Side-chain edits to a minibinder against DNA ligase-1

The target was DNA ligase-1, a member of the enzyme family that seals breaks in the DNA backbone. The site studied spanned strands, loops and parts of helices, with a mix of charged, polar and hydrophobic residues.

Target sequence: MLNRRSLLLAAFGLAIAPAALSREAAPSLMLAETYRPGMSLADYWVSEKYDGVRAYWDGRQLWTRGGERIVAPAWFTAPLPKQPLDGELWAGRGRFSHAVSTARNQTPNDVAWHEMRFMAFDLPTQPGDFTARLAALRKLLPVTDAPWVVPVPQERATTHEALQALLDKTVKMGGEGLMLHRGASLYKGERGNDLLKVKPYEDAEARVIEHLPGKGRHSSRLGALVVETPEGKRFRLGTGLTDAERENPPAIGTWVTYRYNGLTAKGLPRFARFMRVREG

Starting minibinder, 90 residues: MIEILIVPKEIIEKLKGGKPVEPGKPKYLNVSEDATVSFLLEKDNGKPVLTFSIEINDKFYEAEIYDVPENVSLEQIKEVAKDLIKLIKK

In silico complex, binder last:
Amino acid sequence: MLNRRSLLLAAFGLAIAPAALSREAAPSLMLAETYRPGMSLADYWVSEKYDGVRAYWDGRQLWTRGGERIVAPAWFTAPLPKQPLDGELWAGRGRFSHAVSTARNQTPNDVAWHEMRFMAFDLPTQPGDFTARLAALRKLLPVTDAPWVVPVPQERATTHEALQALLDKTVKMGGEGLMLHRGASLYKGERGNDLLKVKPYEDAEARVIEHLPGKGRHSSRLGALVVETPEGKRFRLGTGLTDAERENPPAIGTWVTYRYNGLTAKGLPRFARFMRVREG
Amino acid sequence: MIEILIVPKEIIEKLKGGKPVEPGKPKYLNVSEDATVSFLLEKDNGKPVLTFSIEINDKFYEAEIYDVPENVSLEQIKEVAKDLIKLIKK
């Protein structure tokens, strides 16, 4: 019954060749939840969310979140410390596809790797809480003559207004968003509220369960869809529909894509609006 | 559950136009000490819609205001937000 070792994860579409699964399990990484307004920002550090490939340095080799080996040129990894690092392989703002293609190539393209940076944000095996681990990281990096190994800048979070201003600035400059990391958190390889992502928007999918009638300018046509997520959360989509879609709305039972901007304190999507019917 | 507010016409009429707010980005408003208030100005079928998201005492409210002038000002949006908070507390 026990198949030890590497986890064959359904979420990863385990059509990957068995030889690509090492004898070691996927790295146990701290995973983010979505930021919820109204929570206390006391004891959080804020940094930019880098849009690249999550990479775990185990002291010898780089690994993806799913446990696949990242084959980097020897010059890229030579200056990395023997201590494990948690970070992001990043090719610059707006260059996610470049980062993915570079990191996935099992024959490393040296020219492409010169455009990559390792944005290090944690020390998974360093004792202490994140504030202490951050202090240790700042002493460990940067490494002389290795400008591609970058300690991620971190600032204390202050107010929700300041956080929003920073998010707006970051996104205006082409960044994906921000990360919040609780200063008192221990490193745990699980999803939780110790690490939070803050993004200008997210897209998700839900099933139409009800049509609500329109009012005012939408009298005699659809006013809103009521939808339900796979987790059973229900909310309405009142905007994003064309006049044609209000006349002939997605049928009950149809899956739709919606966009939202953050969550309420109880995890419901804020500003949820219809984008499209999901095609199969 | 998020409650949907029906916004009275006299509150809507405060949205008269002015210096534009950048659409497509939610912004938090510092208009109350006991409410978390944010808004999103975005197009719905090519026409501007102003949506408020308000949280007071672990309750969640949304208000959608249609037919908003494209160049509505932040000052007008703040005034409406204050009125919506009063409407909720009524």

Nothing was measured in the laboratory; all structures and outcomes were computed. Each trial made one edit to the best design so far, called the reference.

The first trial made I4Q in a binder loop. The starting design had no reliable placement on the target, so the contacts of I4 were unknown. The variant was predicted to bind more strongly and became the reference. Q4 lay against target R236 and hydrogen-bonded to it, which isoleucine's side chain cannot do, and this probably helped settle the binder.

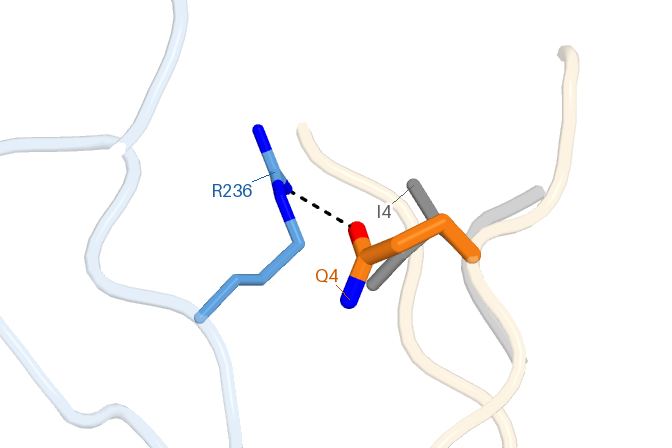
I4Q beside target R236, with the old side chain gray, the new one orange and target residues blue. In every panel, a dashed line is a polar contact in that particular model; the text follows the consensus of the predictions, so the two can differ.

E55R changed a glutamate in the binder's second strand that touched target A265 and hydrogen-bonded to its backbone. Modelled affinity stood far below that of the reference. The binder could no longer be placed reliably, perhaps because arginine was too long or its charge unwelcome.

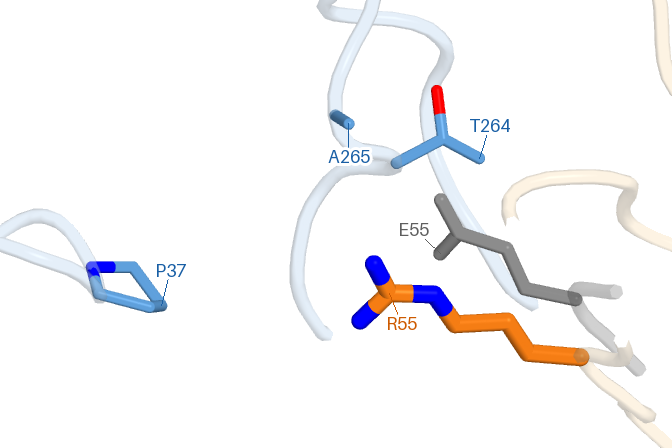
E55R with target P37, T264 and A265.

In the first strand, binder D44 touched target T239, hydrogen-bonded to the G240 backbone and formed a salt bridge with R246. The edit D44Y left predicted binding about the same and was not kept. Tyrosine rested on target T239, G240 and R273. Elsewhere, binder E64 and D67 gained polar contacts while N45 and Y66 lost hydrogen bonds, so the changes may have cancelled.

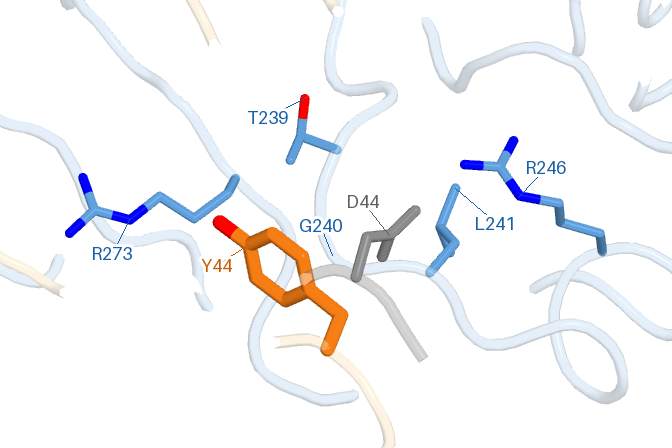
D44Y with target T239, G240, L241, R246 and R273.

E55F returned to the glutamate that bonded to the backbone of target A265. It was computed to be a strongly affinity-reducing change. Again no dependable complex emerged. Since phenylalanine is uncharged, bulk was a plausible problem shared with arginine.

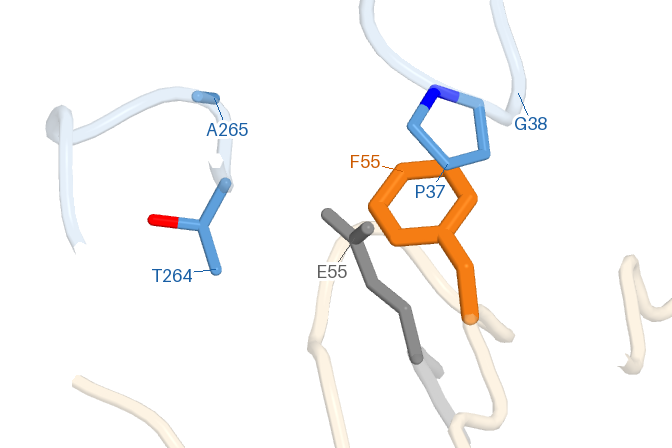
E55F with target P37, G38, T264 and A265.

Binder loop residue N30 only grazed target E161. When N30L went in, predicted affinity held, and the reference was unchanged. Leucine found no lasting contact, suggesting that the position contributed little.

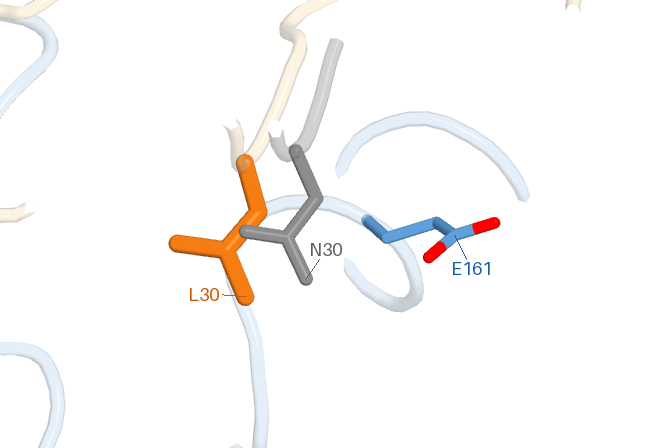
N30L with target E161.

T51F enlarged a second-strand residue that sat against target F271. The variant was expected to bind more weakly than the reference. F51 touched target T239 as well as F271, and binder E62 gained a hydrogen bond to the F271 backbone. These added contacts did not explain the decline.

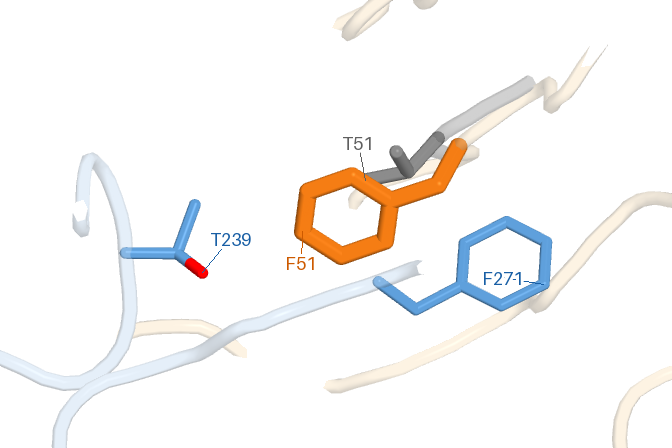
T51F with target T239 and F271.

E42Y replaced a first-strand glutamate that formed a salt bridge with target R273. Computed affinity stood below that of the reference. The binder's placement became uncertain, probably because neutral tyrosine could not replace the charge pairing.

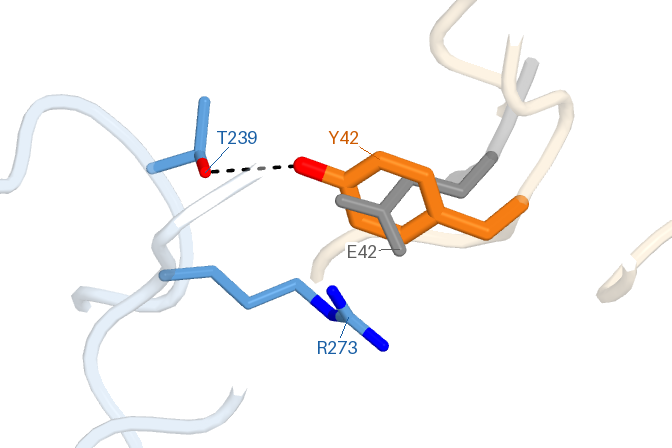
E42Y with target T239 and R273.

Next came Q4R, at the glutamine hydrogen-bonded to target R236. It worsened predicted binding. No trustworthy arrangement remained, and repulsion between the two arginines was a likely cause.

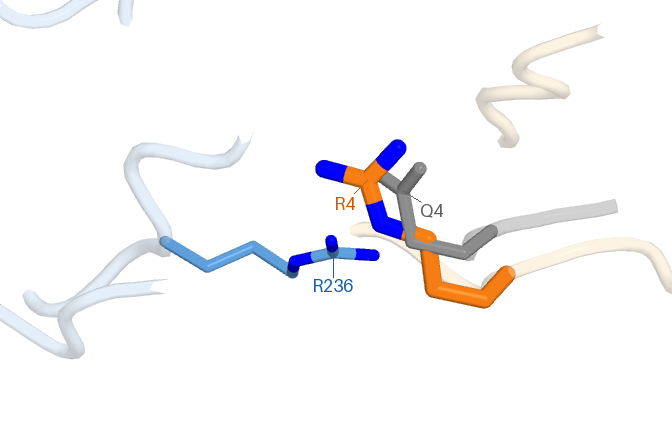
Q4R with target R236.

F39L altered a first-strand residue with only marginal contact to target F271. The change was modelled as affinity-reducing. Leucine's contact was just as faint, and binder D67 gained a salt bridge to target R217, so the interface offered no explanation. The phenylalanine may have supported the binder's own fold.

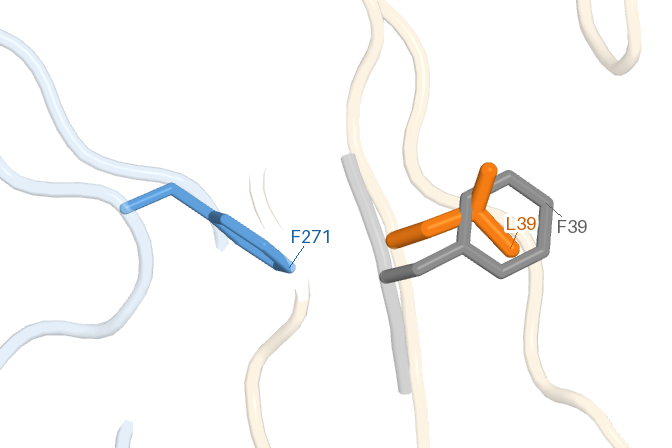
F39L with target F271.

Its neighbour S38 hydrogen-bonded to target R270 and touched F271. With S38T in the binder, predicted affinity fell. Threonine met target P37 and F271 but lacked the bond to R270, while peripheral contacts shifted at binder K25, Y28 and T36. Its branching methyl group may have turned the hydroxyl away from the arginine.

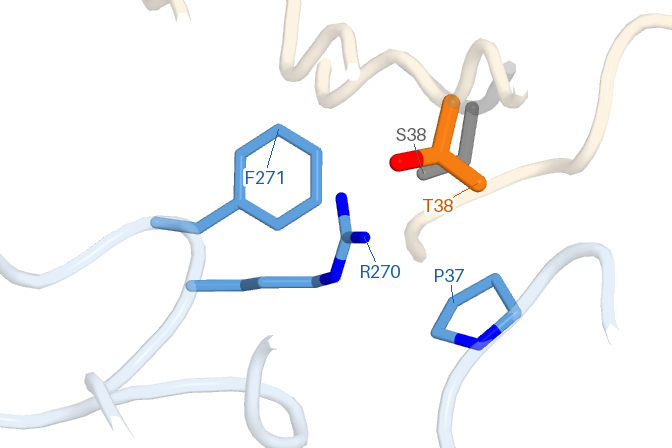
S38T with target P37, R270 and F271.

L40E put an acid in place of a first-strand leucine nestled against target F271 and R273. The variant was predicted to bind far more weakly. It had no well-defined position on the target, plausibly because burying a charge against an aromatic ring is costly, even with an arginine nearby.

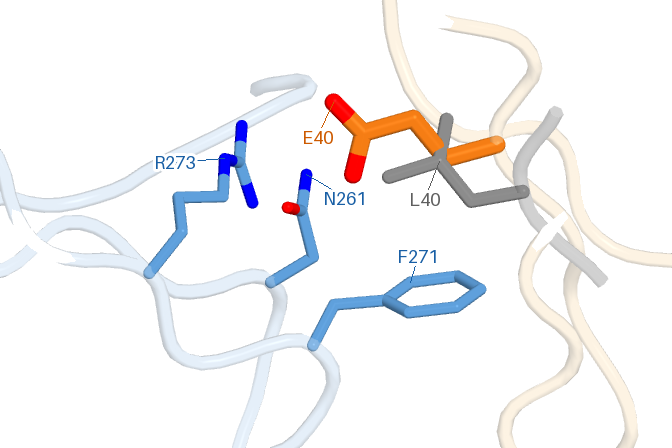
L40E with target N261, F271 and R273.

N45D changed a binder loop residue that touched target T242 and hydrogen-bonded to D243 and the L241 backbone. Modelled affinity stood above that of the reference, and the edit was carried forward with I4Q. D45 still touched T242 and bonded to the D243 backbone, despite the like charges. Binder E42 gained a salt bridge to target R259 and E64 reached T239, while Y28 left target P37. Aspartate accepts backbone hydrogen bonds well near the start of a helix, which may have outweighed the repulsion.

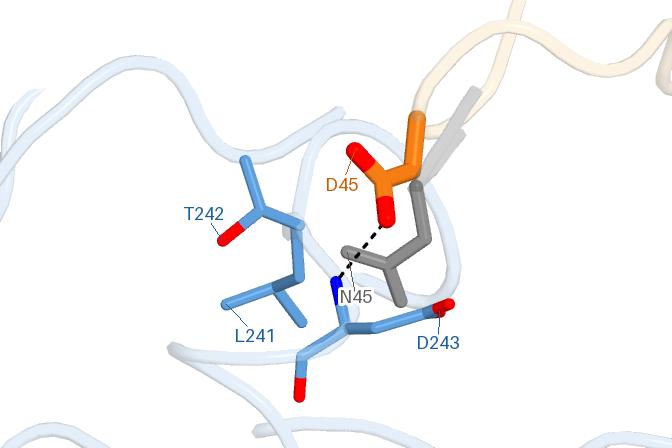
N45D with target L241, T242 and D243.

In the third strand, binder E64 formed a salt bridge with target R236 and lay over G238 and T239. The edit E64I greatly improved predicted binding and joined the reference. Isoleucine kept the G238 and T239 contacts without the salt bridge. Binder Q4 lost its hydrogen bond to R236, and K47 came against target R217. Covering this loop with a nonpolar side chain well suited to strands was apparently worth more than the polar bonds given up.

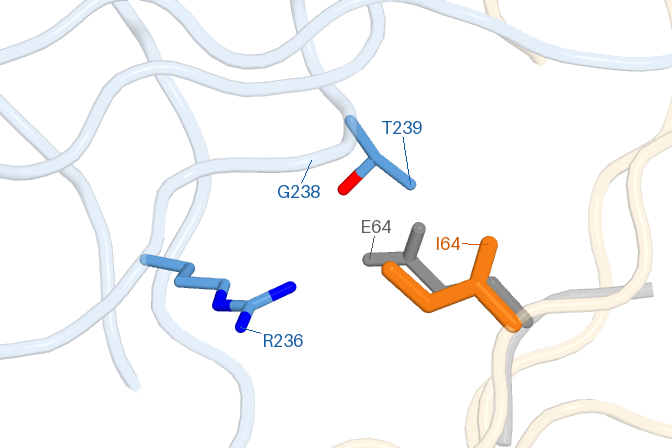
E64I with target R236, G238 and T239.

D44E lengthened the acid that engaged target T239, G240 and R246. It was computed to be affinity-neutral and was not retained. Glutamate formed salt bridges with target R217 and R246 and bonded to the backbones of G240 and L241. The cost of ordering a more flexible side chain may have offset these additions.

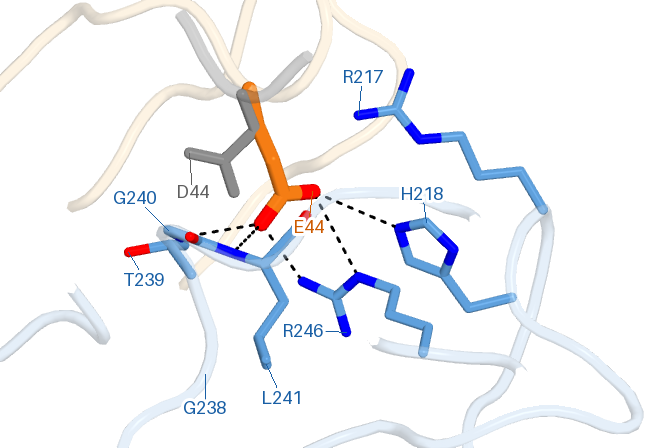
D44E with target residues including R217, G240, L241 and R246.

L40D revisited the leucine lying against target F271 and R273. When it went in, predicted affinity fell steeply. Aspartate touched only F271. Binder E22 lost its salt bridge to target K172, and E42 lost both its bridge to R259 and its packing against R273. As with glutamate, an acid seemed a poor substitute for hydrophobic contact here.

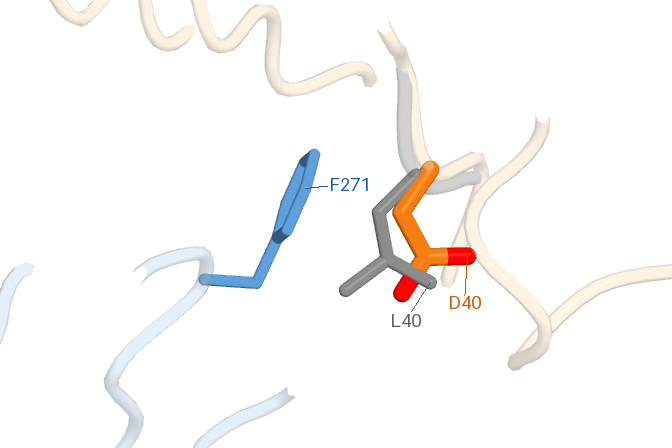
L40D with target F271, the old binder overlaid on the new pose.

E55T shortened a residue that by now merely brushed target A265. The variant was expected to bind on par with the reference, which stayed in place. Threonine made no persistent contact, and the salt bridges from binder E22 to target K172 and from E42 to R259 disappeared. Glutamate thus seemed dispensable in this design, consistent with bulk having caused the earlier losses at this position.

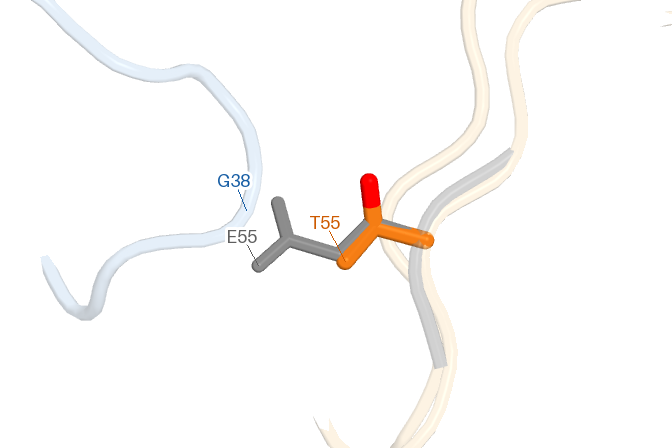
E55T with target G38, the old binder superimposed on the new pose.

S38E replaced the serine that bonded to target R270 and touched F271. With this edit, modelled affinity held level, and it was not adopted. Glutamate kept the F271 contact and formed a salt bridge with R270. That gain was perhaps balanced by binder Y28 losing its hydrogen bond to R270 and E42 its bridge to target R259.

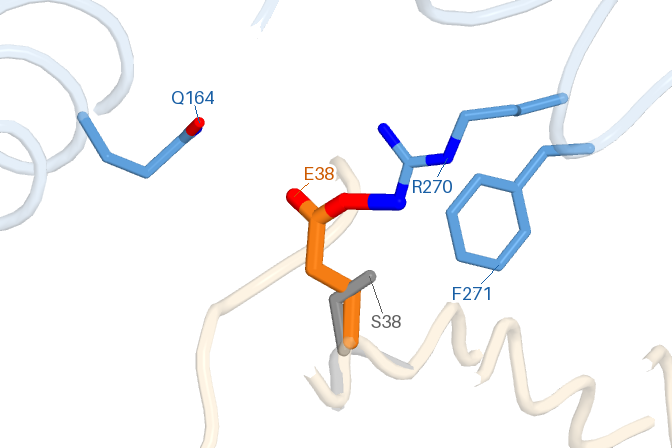
S38E with target Q164, R270 and F271, the old binder overlaid on the new pose.

The best design was I4Q+N45D+E64I. It had a confidently modelled interface and was predicted to bind far better than the start.

Final sequence: MIEQLIVPKEIIEKLKGGKPVEPGKPKYLNVSEDATVSFLLEKDDGKPVLTFSIEINDKFYEAIIYDVPENVSLEQIKEVAKDLIKLIKK

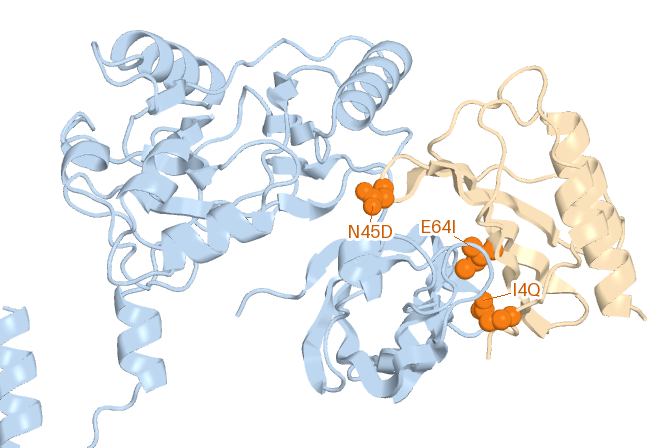
The final complex, with the target pale blue, the binder pale orange and side chains that differ from the start as orange spheres.

Overall, the predictions favored nonpolar contacts flanked by polar partners. Binder L40 against target F271 and R273, and I64 over target G238 and T239, did best as hydrophobic residues. Acids were favored at binder position 42, facing target R259 and R273, and at 45, against the D243 backbone. Glutamine was preferred at position 4, beside target R236, and position 38 suited a side chain that engaged target R270, either serine or glutamate. Positions 30 and 44 tolerated the substitutions tried. The predictions argued against acids at binder position 40 and bulky residues at 55 most strongly, and also against arginine at 4, threonine at 38, leucine at 39, and the aromatic rings tried at 42 and 51.